Engineer: A lysine sticks out of a helix on this Bacteroidota toxin, between hydrophobic side chains on one side and aspartates on the other. How does our nanobody meet that surface?

The toxin target: MTKDIVQSFLDDFKVKMMILDIVFLNNRVKNAQTLALLEIPVSKQKQIIEELAIENYSEGPIEDTNFVGSPLWVFGKSIKGHELYIKISMGLPNRSTICISFHIAEFPINYPLK

The starting nanobody: QVQLQESGGGLVQSGGSLRLSCAASRNTSDINFFGWYRQAPGNQRELVASIFGSSFTEYVDSVKGRFTISRDIAENTVYLQMNSLNPEDTAVYYCKGTIVLKGKAESYWGKGTQVTVSS

Predicted structure:
């Protein structure tokens, strides 16, 4: 049941991202520092989001404490030998999806579906 | 290639209800997005309600609680149930479908159906 919910979210998120694009909050210090350290171009960020699977799931849906318009979902993924903390949201109706967090994890990420 | 055909429009009293249908051609079973849009004279076409994937729905604020989008996957048909209609809902309503295949999105529009709400 939990796997089906996460898979449905990922499928729906990726369709919305494909149609309305995704915004990365790369002005946030941790995100900017991670992109610089790992030399990740913006085009690669979208590819990384496209590659998220249920095994990358960590937490969500959680309350929209970032006020981006929809519940928050947390994933983790190893990129260039570092574990990245990724937090995404569907955003507002008829607006882009949003990636709020895209940075090296400060604490180990738990993967309940792995 | 997908053809979309709207139906169910018409004239209705303020406070009334209508149900719009959007039937897809039988050449498509993999439509990943459906949206209902509307355009009043002199205005731009605007989103009203949408379904992404199988079940994720979104509504613009002006129709939340009054309109419901739903999908019958077996019949490749999407519905818009419109309740508590008011004259500001008067518009041509369009169905949009989008297929995402191999990382490429292609969108298709219906011809529209007129909804007129009298005061």
């Amino acid at each position: 049941m939990t796997k089906d919910i996460v898979q449905s979210f990922l499928d729906d998120f990726k369709v919305k991202m494909m149609i309305l694009d995704i915004v990365f909050l790369n002005n946030r210090v941790k995100n900017a520092q991670t992109l610089a350290l790992l030399e990740i171009p913006v085009s690669k960020q979208k590819q990384i989001i496209e590659e998220l699977a249920i095994e990358n799931y960590s937490e969500g849906p959680i309350e929209d404490t970032n006020f981006v318009g929809s519940p928050l979902w947390v994933f983790g993924k190893s990129i260039k030998g570092h574990e990245l903390y990724i937090k995404i949201s569907m955003g507002l109706p008829n607006r882009s999806t949003i990636c709020i967090s895209f940075h090296i994890a400060e604490f180990p990420i738990n993967y309940p579906l792995k | 290639q997908v053809q979309l055909q709207e139906s169910g429009g018409g004239l209705v009293q303020s406070g009334g209800s209508l149900r719009l249908s959007c039937a897809a051609s039988r050449n498509t079973s993999d439509i990943n997005f459906f949206g209902w849009y509307r355009q009043a004279p002199g205005n731009q076409r605007e989103l009203v309600a949408s379904i992404f994937g199988s079940s994720f729905t979104e509504y613009v604020d002006s129709v939340k609680g009054r309109f419901t989008i739903s999908r019958d996957i077996a019949e490749n048909t999407v519905y818009l149930q419109m309740n508590s209609l008011n004259p500001e809902d008067t518009a041509v309503y369009y169905c949009k479908g989008t297929i995402v295949l191999k990382g490429k999105a292609e969108s298709y529009w219906g011809k529209g159906t007129q909804v007129t709400v009298s005061s």

Analyst: That lysine is Lys16, and it forms a salt bridge with the binder's Glu58. In CDR2, Phe52 lies against the target's Val15 and Lys16, and Phe56 against Asp12 and Met90. Asn32 and Phe33 of CDR1 and Thr98 and Val100 of CDR3 cover the target's Val15, Met18 and Ile19. Numbering is sequential along each chain, not by an antibody scheme. All structures and outcomes here are computed predictions of the interface, not measurements.

Engineer: The first round changes the binder's phenylalanine 56 to histidine and glutamate 58 to alanine. What happens?

Analyst: This is expected to hurt badly, and no reliable pose emerges. Alanine cannot pair with the target's Lys16, and histidine offers Met90 a smaller, more polar ring. Either loss could be responsible. The starting design remains the parent sequence.

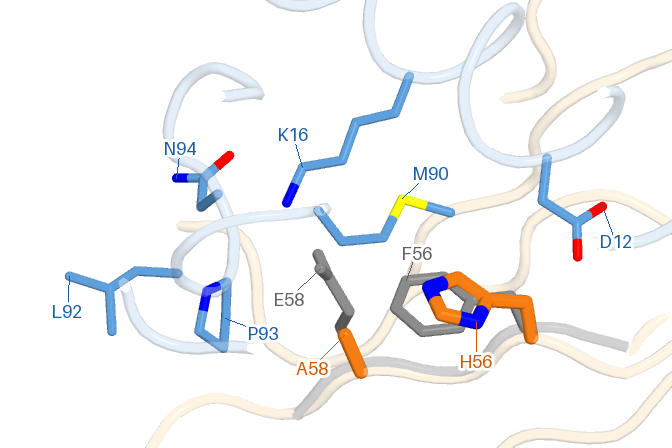
Phenylalanine 56 to histidine and glutamate 58 to alanine, overlaid on the parent's pose near Asp12, Lys16 and Met90, with old side chains gray, new ones orange and target residues blue. Only one of the repeated predictions is pictured each time, with dashes for its possible hydrogen bonds; only those that persist from model to model count as bonds in the text.

Engineer: What about serine 54 to arginine and tyrosine 59 to arginine?

Analyst: They are expected to help greatly, and this becomes the parent sequence. Ser54 only grazes the target's Asp12, whereas Arg54 forms a salt bridge with Asp4, lies along Ser8 and hydrogen bonds to Asp12 through its backbone. The binder's Ser55 also bonds to Asp12, and Phe52 reaches Ile19. Position 59 just brushes Pro93 either way, so a long cation meeting an acidic patch at 54 is the likelier explanation.

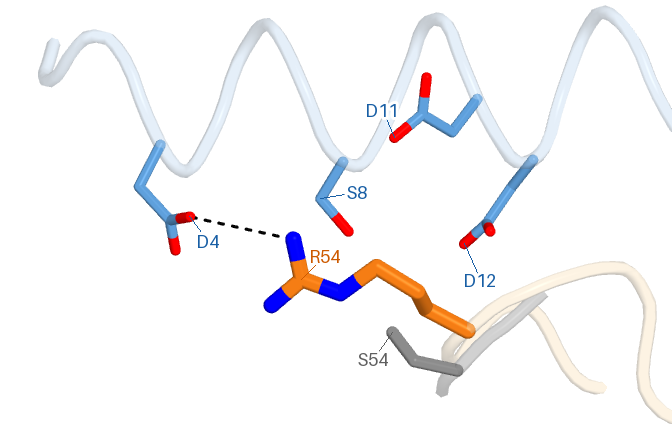
Serine 54 to arginine, with the target's Asp4, Ser8, Asp11 and Asp12.

Engineer: And valine 100 to isoleucine with alanine 105 to lysine?

Analyst: The pair is expected to help, and both mutations carry forward. The larger Ile100 adds the target's Val15 to valine's contacts with Met18 and Ile19. Ala105 has no lasting contact, but lysine rests on Ile19 and hydrogen bonds to the backbone of Met18. Either could contribute.

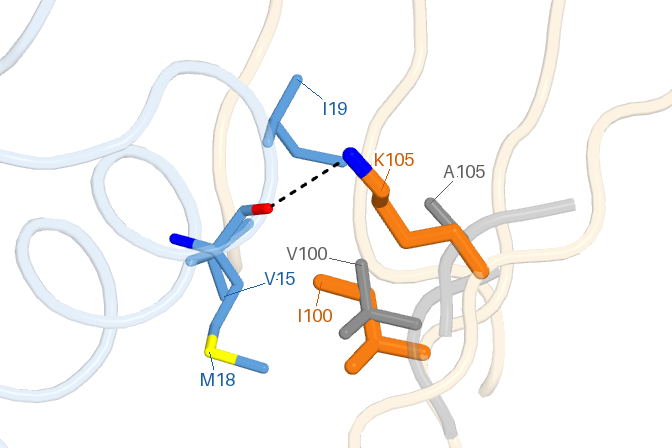
Valine 100 to isoleucine and alanine 105 to lysine, facing the target's Val15, Met18 and Ile19.

Engineer: How do glycine 53 to lysine and lysine 105 to leucine fare?

Analyst: They are expected to hurt a great deal, so the parent stays. Leu105 touches the target's Met18 but cannot donate lysine's hydrogen bond, and Lys53 merely skims Asp12. The binder shifts, gaining contacts with Leu20 and Asn94 while Phe52 leaves Ile19 and Leu20 and Ser55 loses a bond to Asp12.

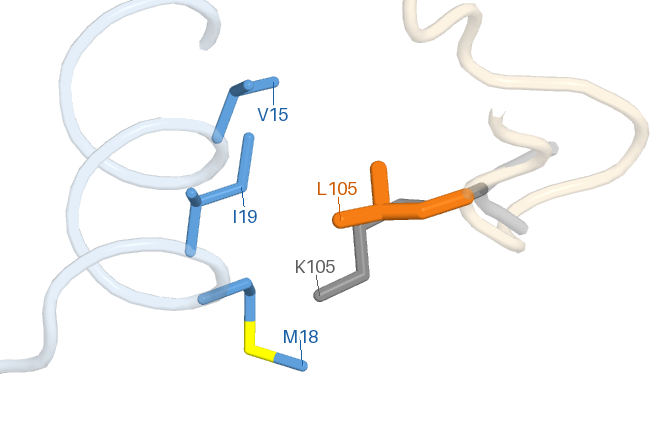
Lysine 105 to leucine near the target's Val15, Met18 and Ile19, with the old binder overlaid on the new pose.

Engineer: Suppose we change glycine 103 to leucine and lysine 105 to asparagine.

Analyst: That is expected to hurt severely, leaving no dependable pose, and we drop it. Asparagine may be too short to reach the target's Met18 backbone. Leucine could also constrain CDR3 where glycine lightly touches Met18.

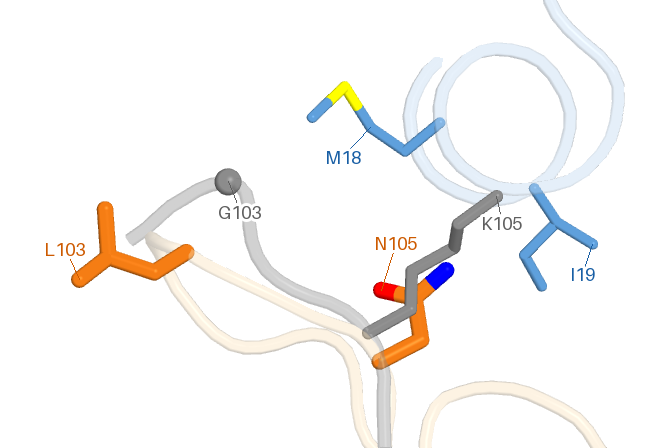
Glycine 103 to leucine and lysine 105 to asparagine, beside the target's Met18 and Ile19.

Engineer: What do asparagine 32 to lysine and phenylalanine 52 to tyrosine do?

Analyst: They are expected to make little difference, and the parent is unchanged. Lys32 meets the target's Val15 as asparagine does. Tyr52 covers Val15, Lys16, Ile19 and Leu20 just like phenylalanine, so the hydroxyl seems tolerated. The binder's Lys105 switches its backbone partner from Met18 to Ile19.

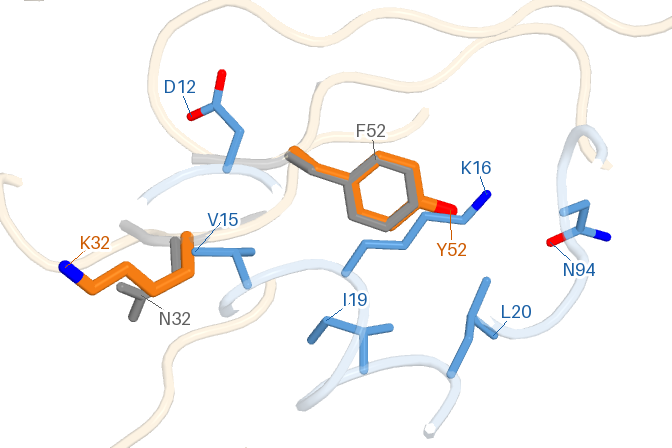
Asparagine 32 to lysine and phenylalanine 52 to tyrosine, with the target's Val15, Lys16, Ile19 and Leu20.

Engineer: And phenylalanine 52 to leucine with glycine 103 to threonine?

Analyst: This round is expected to hurt heavily and is set aside. Leu52 retains the target's Val15 and Lys16 but misses Ile19 and Leu20, while Thr103 finds no steady partner. The binder's Arg54 and Ser55 lose their hydrogen bonds to Asp12, despite gains at Asn94. A broad ring may help seat CDR2, though threonine could share the blame.

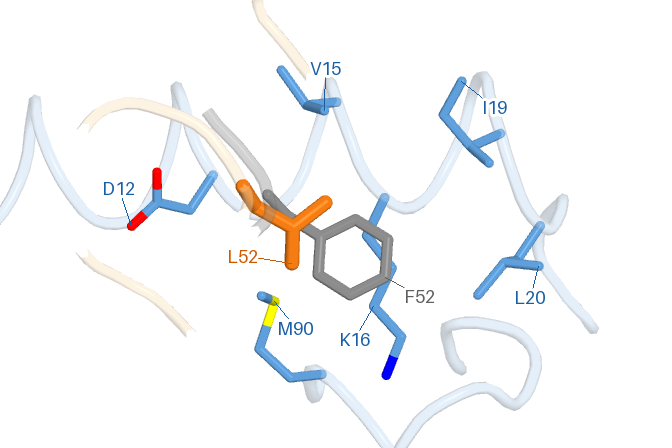
Phenylalanine 52 to leucine, near the target's Val15, Lys16, Ile19 and Leu20.

Engineer: How about aspartate 30 to arginine and phenylalanine 56 to tyrosine?

Analyst: These are expected to help, giving a new parent sequence. The contacts do not really explain why. Position 30 stays clear of the target, and Tyr56 repeats phenylalanine's packing on Asp12 and Met90 and its backbone bond to Asp12. Elsewhere, the binder's Lys105 adds a bond to the Ile19 backbone, while Ile100 loses touch with Ile19.

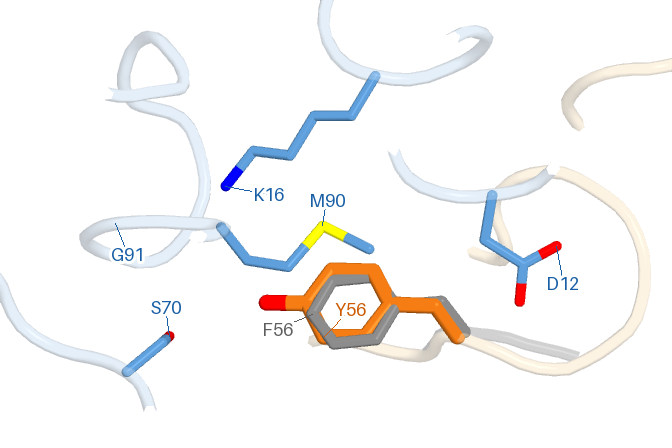
Phenylalanine 56 to tyrosine, among the target's Asp12, Lys16, Ser70 and Met90.

Engineer: What comes of phenylalanine 52 to glycine and glycine 53 to alanine?

Analyst: They are expected to hurt sharply, with no credible pose, so we keep the parent. Glycine removes the whole ring covering the target's Val15, Lys16, Ile19 and Leu20, probably leaving a gap. Ala53 also adds a methyl group close to Asp12 and Val15.

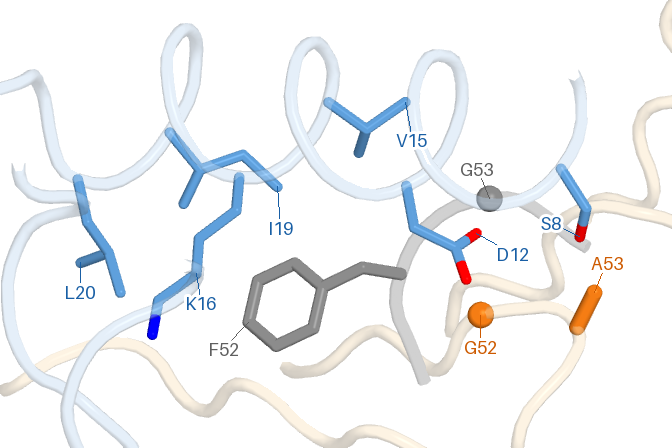
Phenylalanine 52 to glycine and glycine 53 to alanine, with the target's Asp12, Val15, Lys16, Ile19 and Leu20.

Engineer: Then arginine 59 to isoleucine and lysine 105 to histidine?

Analyst: The effect is expected to be about neutral, and neither is adopted. Ile59 gives up only a faint touch on the target's Pro93. His105 trades lysine's bonds to the Met18 and Ile19 backbone for packing on Ile19, which Ile100 regains and Phe52 loses. Those bonds therefore look replaceable.

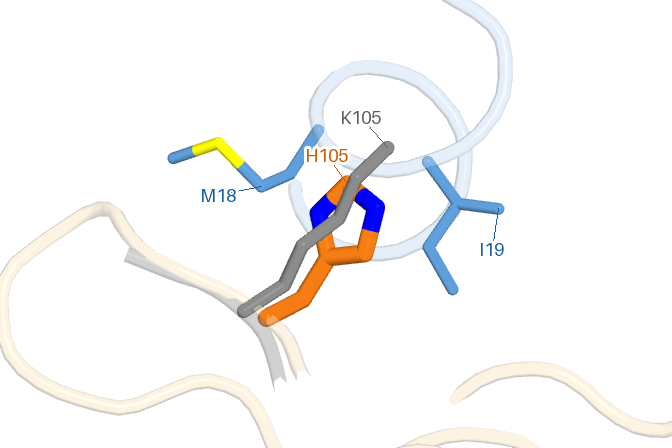
Lysine 105 to histidine, next to the target's Met18 and Ile19.

Engineer: What of tyrosine 56 to proline and isoleucine 100 to threonine?

Analyst: They are expected to hurt considerably, and without a trustworthy pose the parent stands. Proline lacks both the ring that meets the target's Met90 and a backbone NH to offer Asp12. Threonine puts a hydroxyl where isoleucine suits the nonpolar Val15 and Met18.

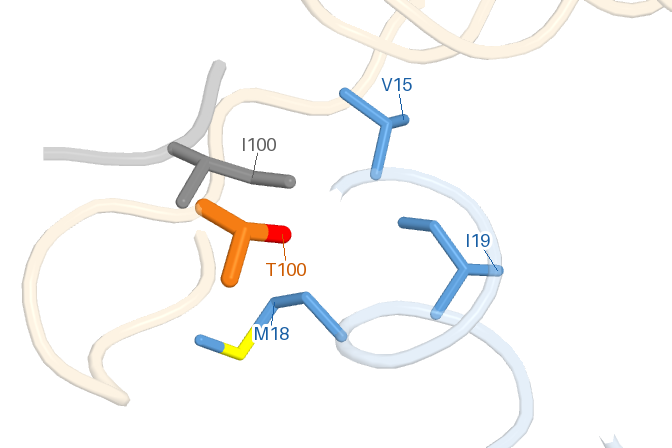
Isoleucine 100 to threonine, overlaid on the parent's pose by the target's Val15, Met18 and Ile19.

Engineer: And phenylalanine 52 to tyrosine alongside glycine 53 to arginine?

Analyst: This is expected to hurt, so it is not kept. Arg53 forms salt bridges with the target's Asp11 and Asp12, bonds to the Ser8 backbone and touches Val15. Yet Tyr52 loses Ile19 and Leu20, and the binder's Ser55 loses a bond to Asp12. Since tyrosine is tolerated in an earlier round, arginine's bulk plausibly displaces the loop, costing more than its charge earns.

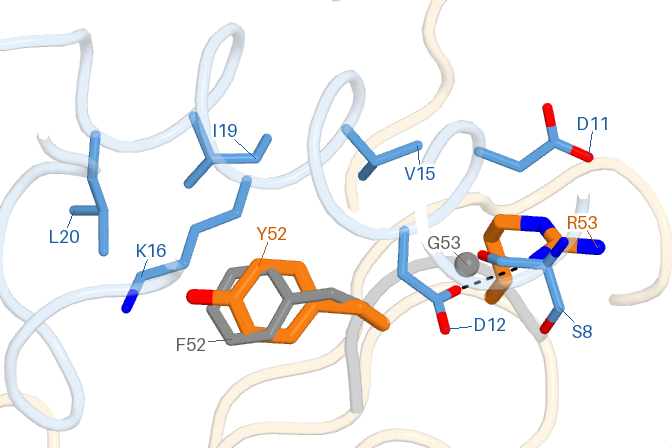
Phenylalanine 52 to tyrosine and glycine 53 to arginine, with the target's Ser8, Asp11, Asp12, Val15 and Ile19.

Engineer: What if phenylalanine 52 to tyrosine comes with glycine 103 to histidine?

Analyst: Little change is expected, and the parent holds. Tyr52 keeps the target's Val15, Lys16 and Ile19, though not Leu20, and His103 makes no lasting contact. This strengthens the case against Arg53, and suggests position 103 need not be glycine.

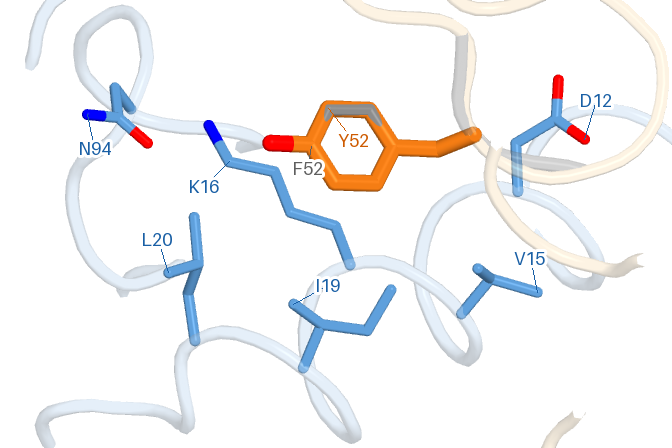
Phenylalanine 52 to tyrosine, facing the target's Val15, Lys16, Ile19 and Leu20.

Engineer: How do phenylalanine 33 to isoleucine and tyrosine 56 to glutamine turn out?

Analyst: They are expected to hurt badly, yielding no convincing pose, and are discarded. Each removes an aromatic ring, one from the target's Ile19 and the other from Asp12 and Met90. Flat packing surfaces probably matter here, but the two losses cannot be separated.

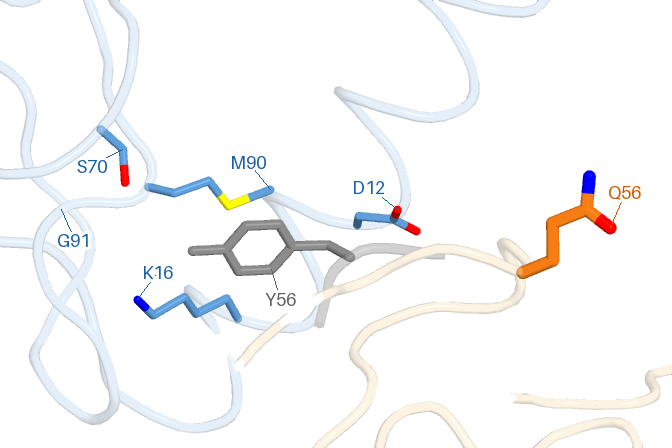
Tyrosine 56 to glutamine, overlaid on the parent's pose near the target's Asp12, Lys16 and Met90.

Engineer: And phenylalanine 52 to threonine with isoleucine 100 to leucine?

Analyst: Together they are expected to hurt greatly, so the parent remains. Thr52 falls short of the target's Ile19 and Leu20. Leu100 keeps Val15 and Met18 and adds Ile19, which points suspicion at the missing ring. The binder's Tyr56 gains a bond to Ser70, but Asn32 leaves Val15, and Glu58 and Lys105 lose bonds to the backbones of Asn94 and Met18.

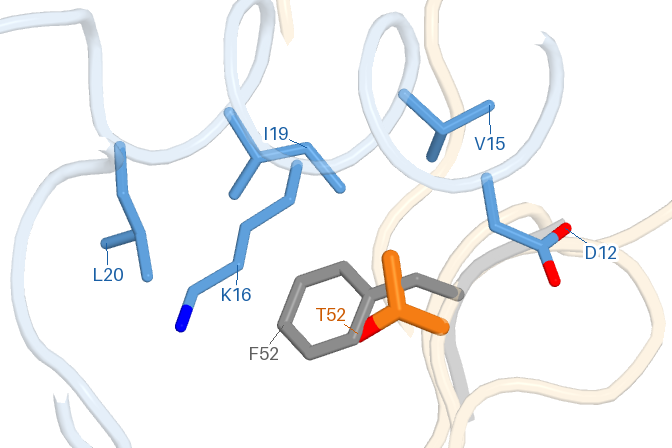
Phenylalanine 52 to threonine, with the target's Val15, Lys16, Ile19 and Leu20.

Engineer: What about arginine 54 to glutamine and glycine 103 to leucine?

Analyst: That is expected to hurt severely and is not carried forward. Shorter and uncharged, Gln54 loses the target's Asp4 and Ser8 and only grazes Asp12. The binder's Ser55 and Tyr56 also lose their hydrogen bonds to Asp12, suggesting that arginine anchors the loop. Leu103 has no steady contact, but it appears only in unfavorable rounds and may contribute.

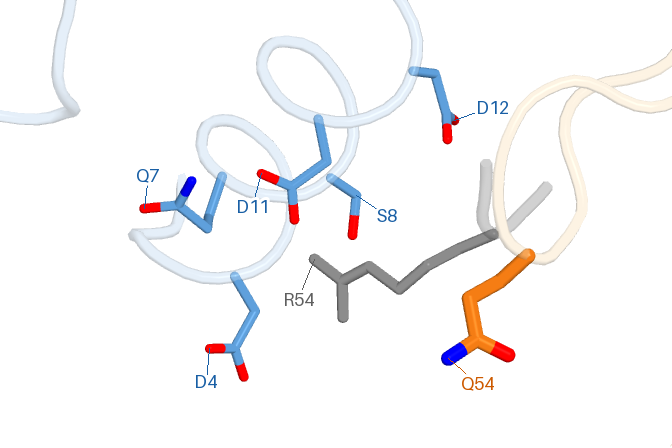
Arginine 54 to glutamine, near the target's Asp4, Ser8, Asp11 and Asp12.

Engineer: Which design comes out best overall?

Analyst: The parent sequence from round eight, which carries Arg30, Arg54, Tyr56, Arg59, Ile100 and Lys105. It is predicted to be far better than the start, with a confidently modelled interface.

Its sequence: QVQLQESGGGLVQSGGSLRLSCAASRNTSRINFFGWYRQAPGNQRELVASIFGRSYTERVDSVKGRFTISRDIAENTVYLQMNSLNPEDTAVYYCKGTIILKGKKESYWGKGTQVTVSS

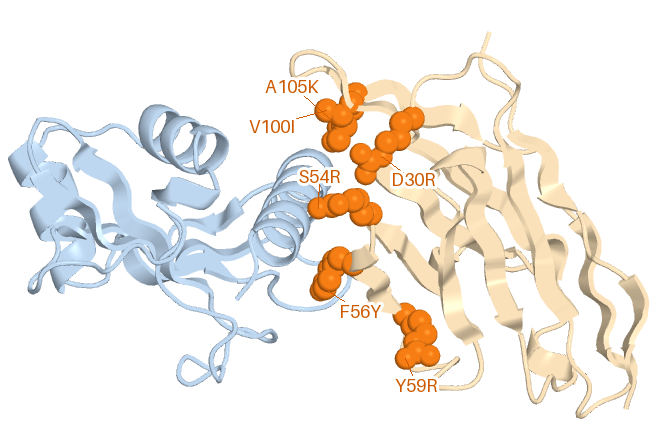
The whole final complex, with the target pale blue, the binder pale orange and side chains that differ from the start as orange spheres.

Engineer: So what does this target want from a binder?

Analyst: The predictions favor a CDR2 fitted closely to the helix. That means arginine at binder position 54 reaching the target's Asp4, residues 54 to 56 hydrogen bonding to Asp12, and Glu58 paired with Lys16. They favor phenylalanine or tyrosine at 52 over Val15, Lys16, Ile19 and Leu20, and another aromatic ring at 56 against Met90. Around the target's Val15, Met18 and Ile19, the favored arrangement keeps Phe33, a hydrophobic residue such as isoleucine at 100, and lysine or histidine at 105.

Because the mutations come in pairs, individual effects remain inferences. Still, the predictions argue against removing the rings at 33, 52 or 56, losing the charges at 54 or 58, replacing Gly53, or placing leucine or asparagine at 105. Even new salt bridges are not favored when they come at the expense of hydrophobic packing and the bonds to Asp12.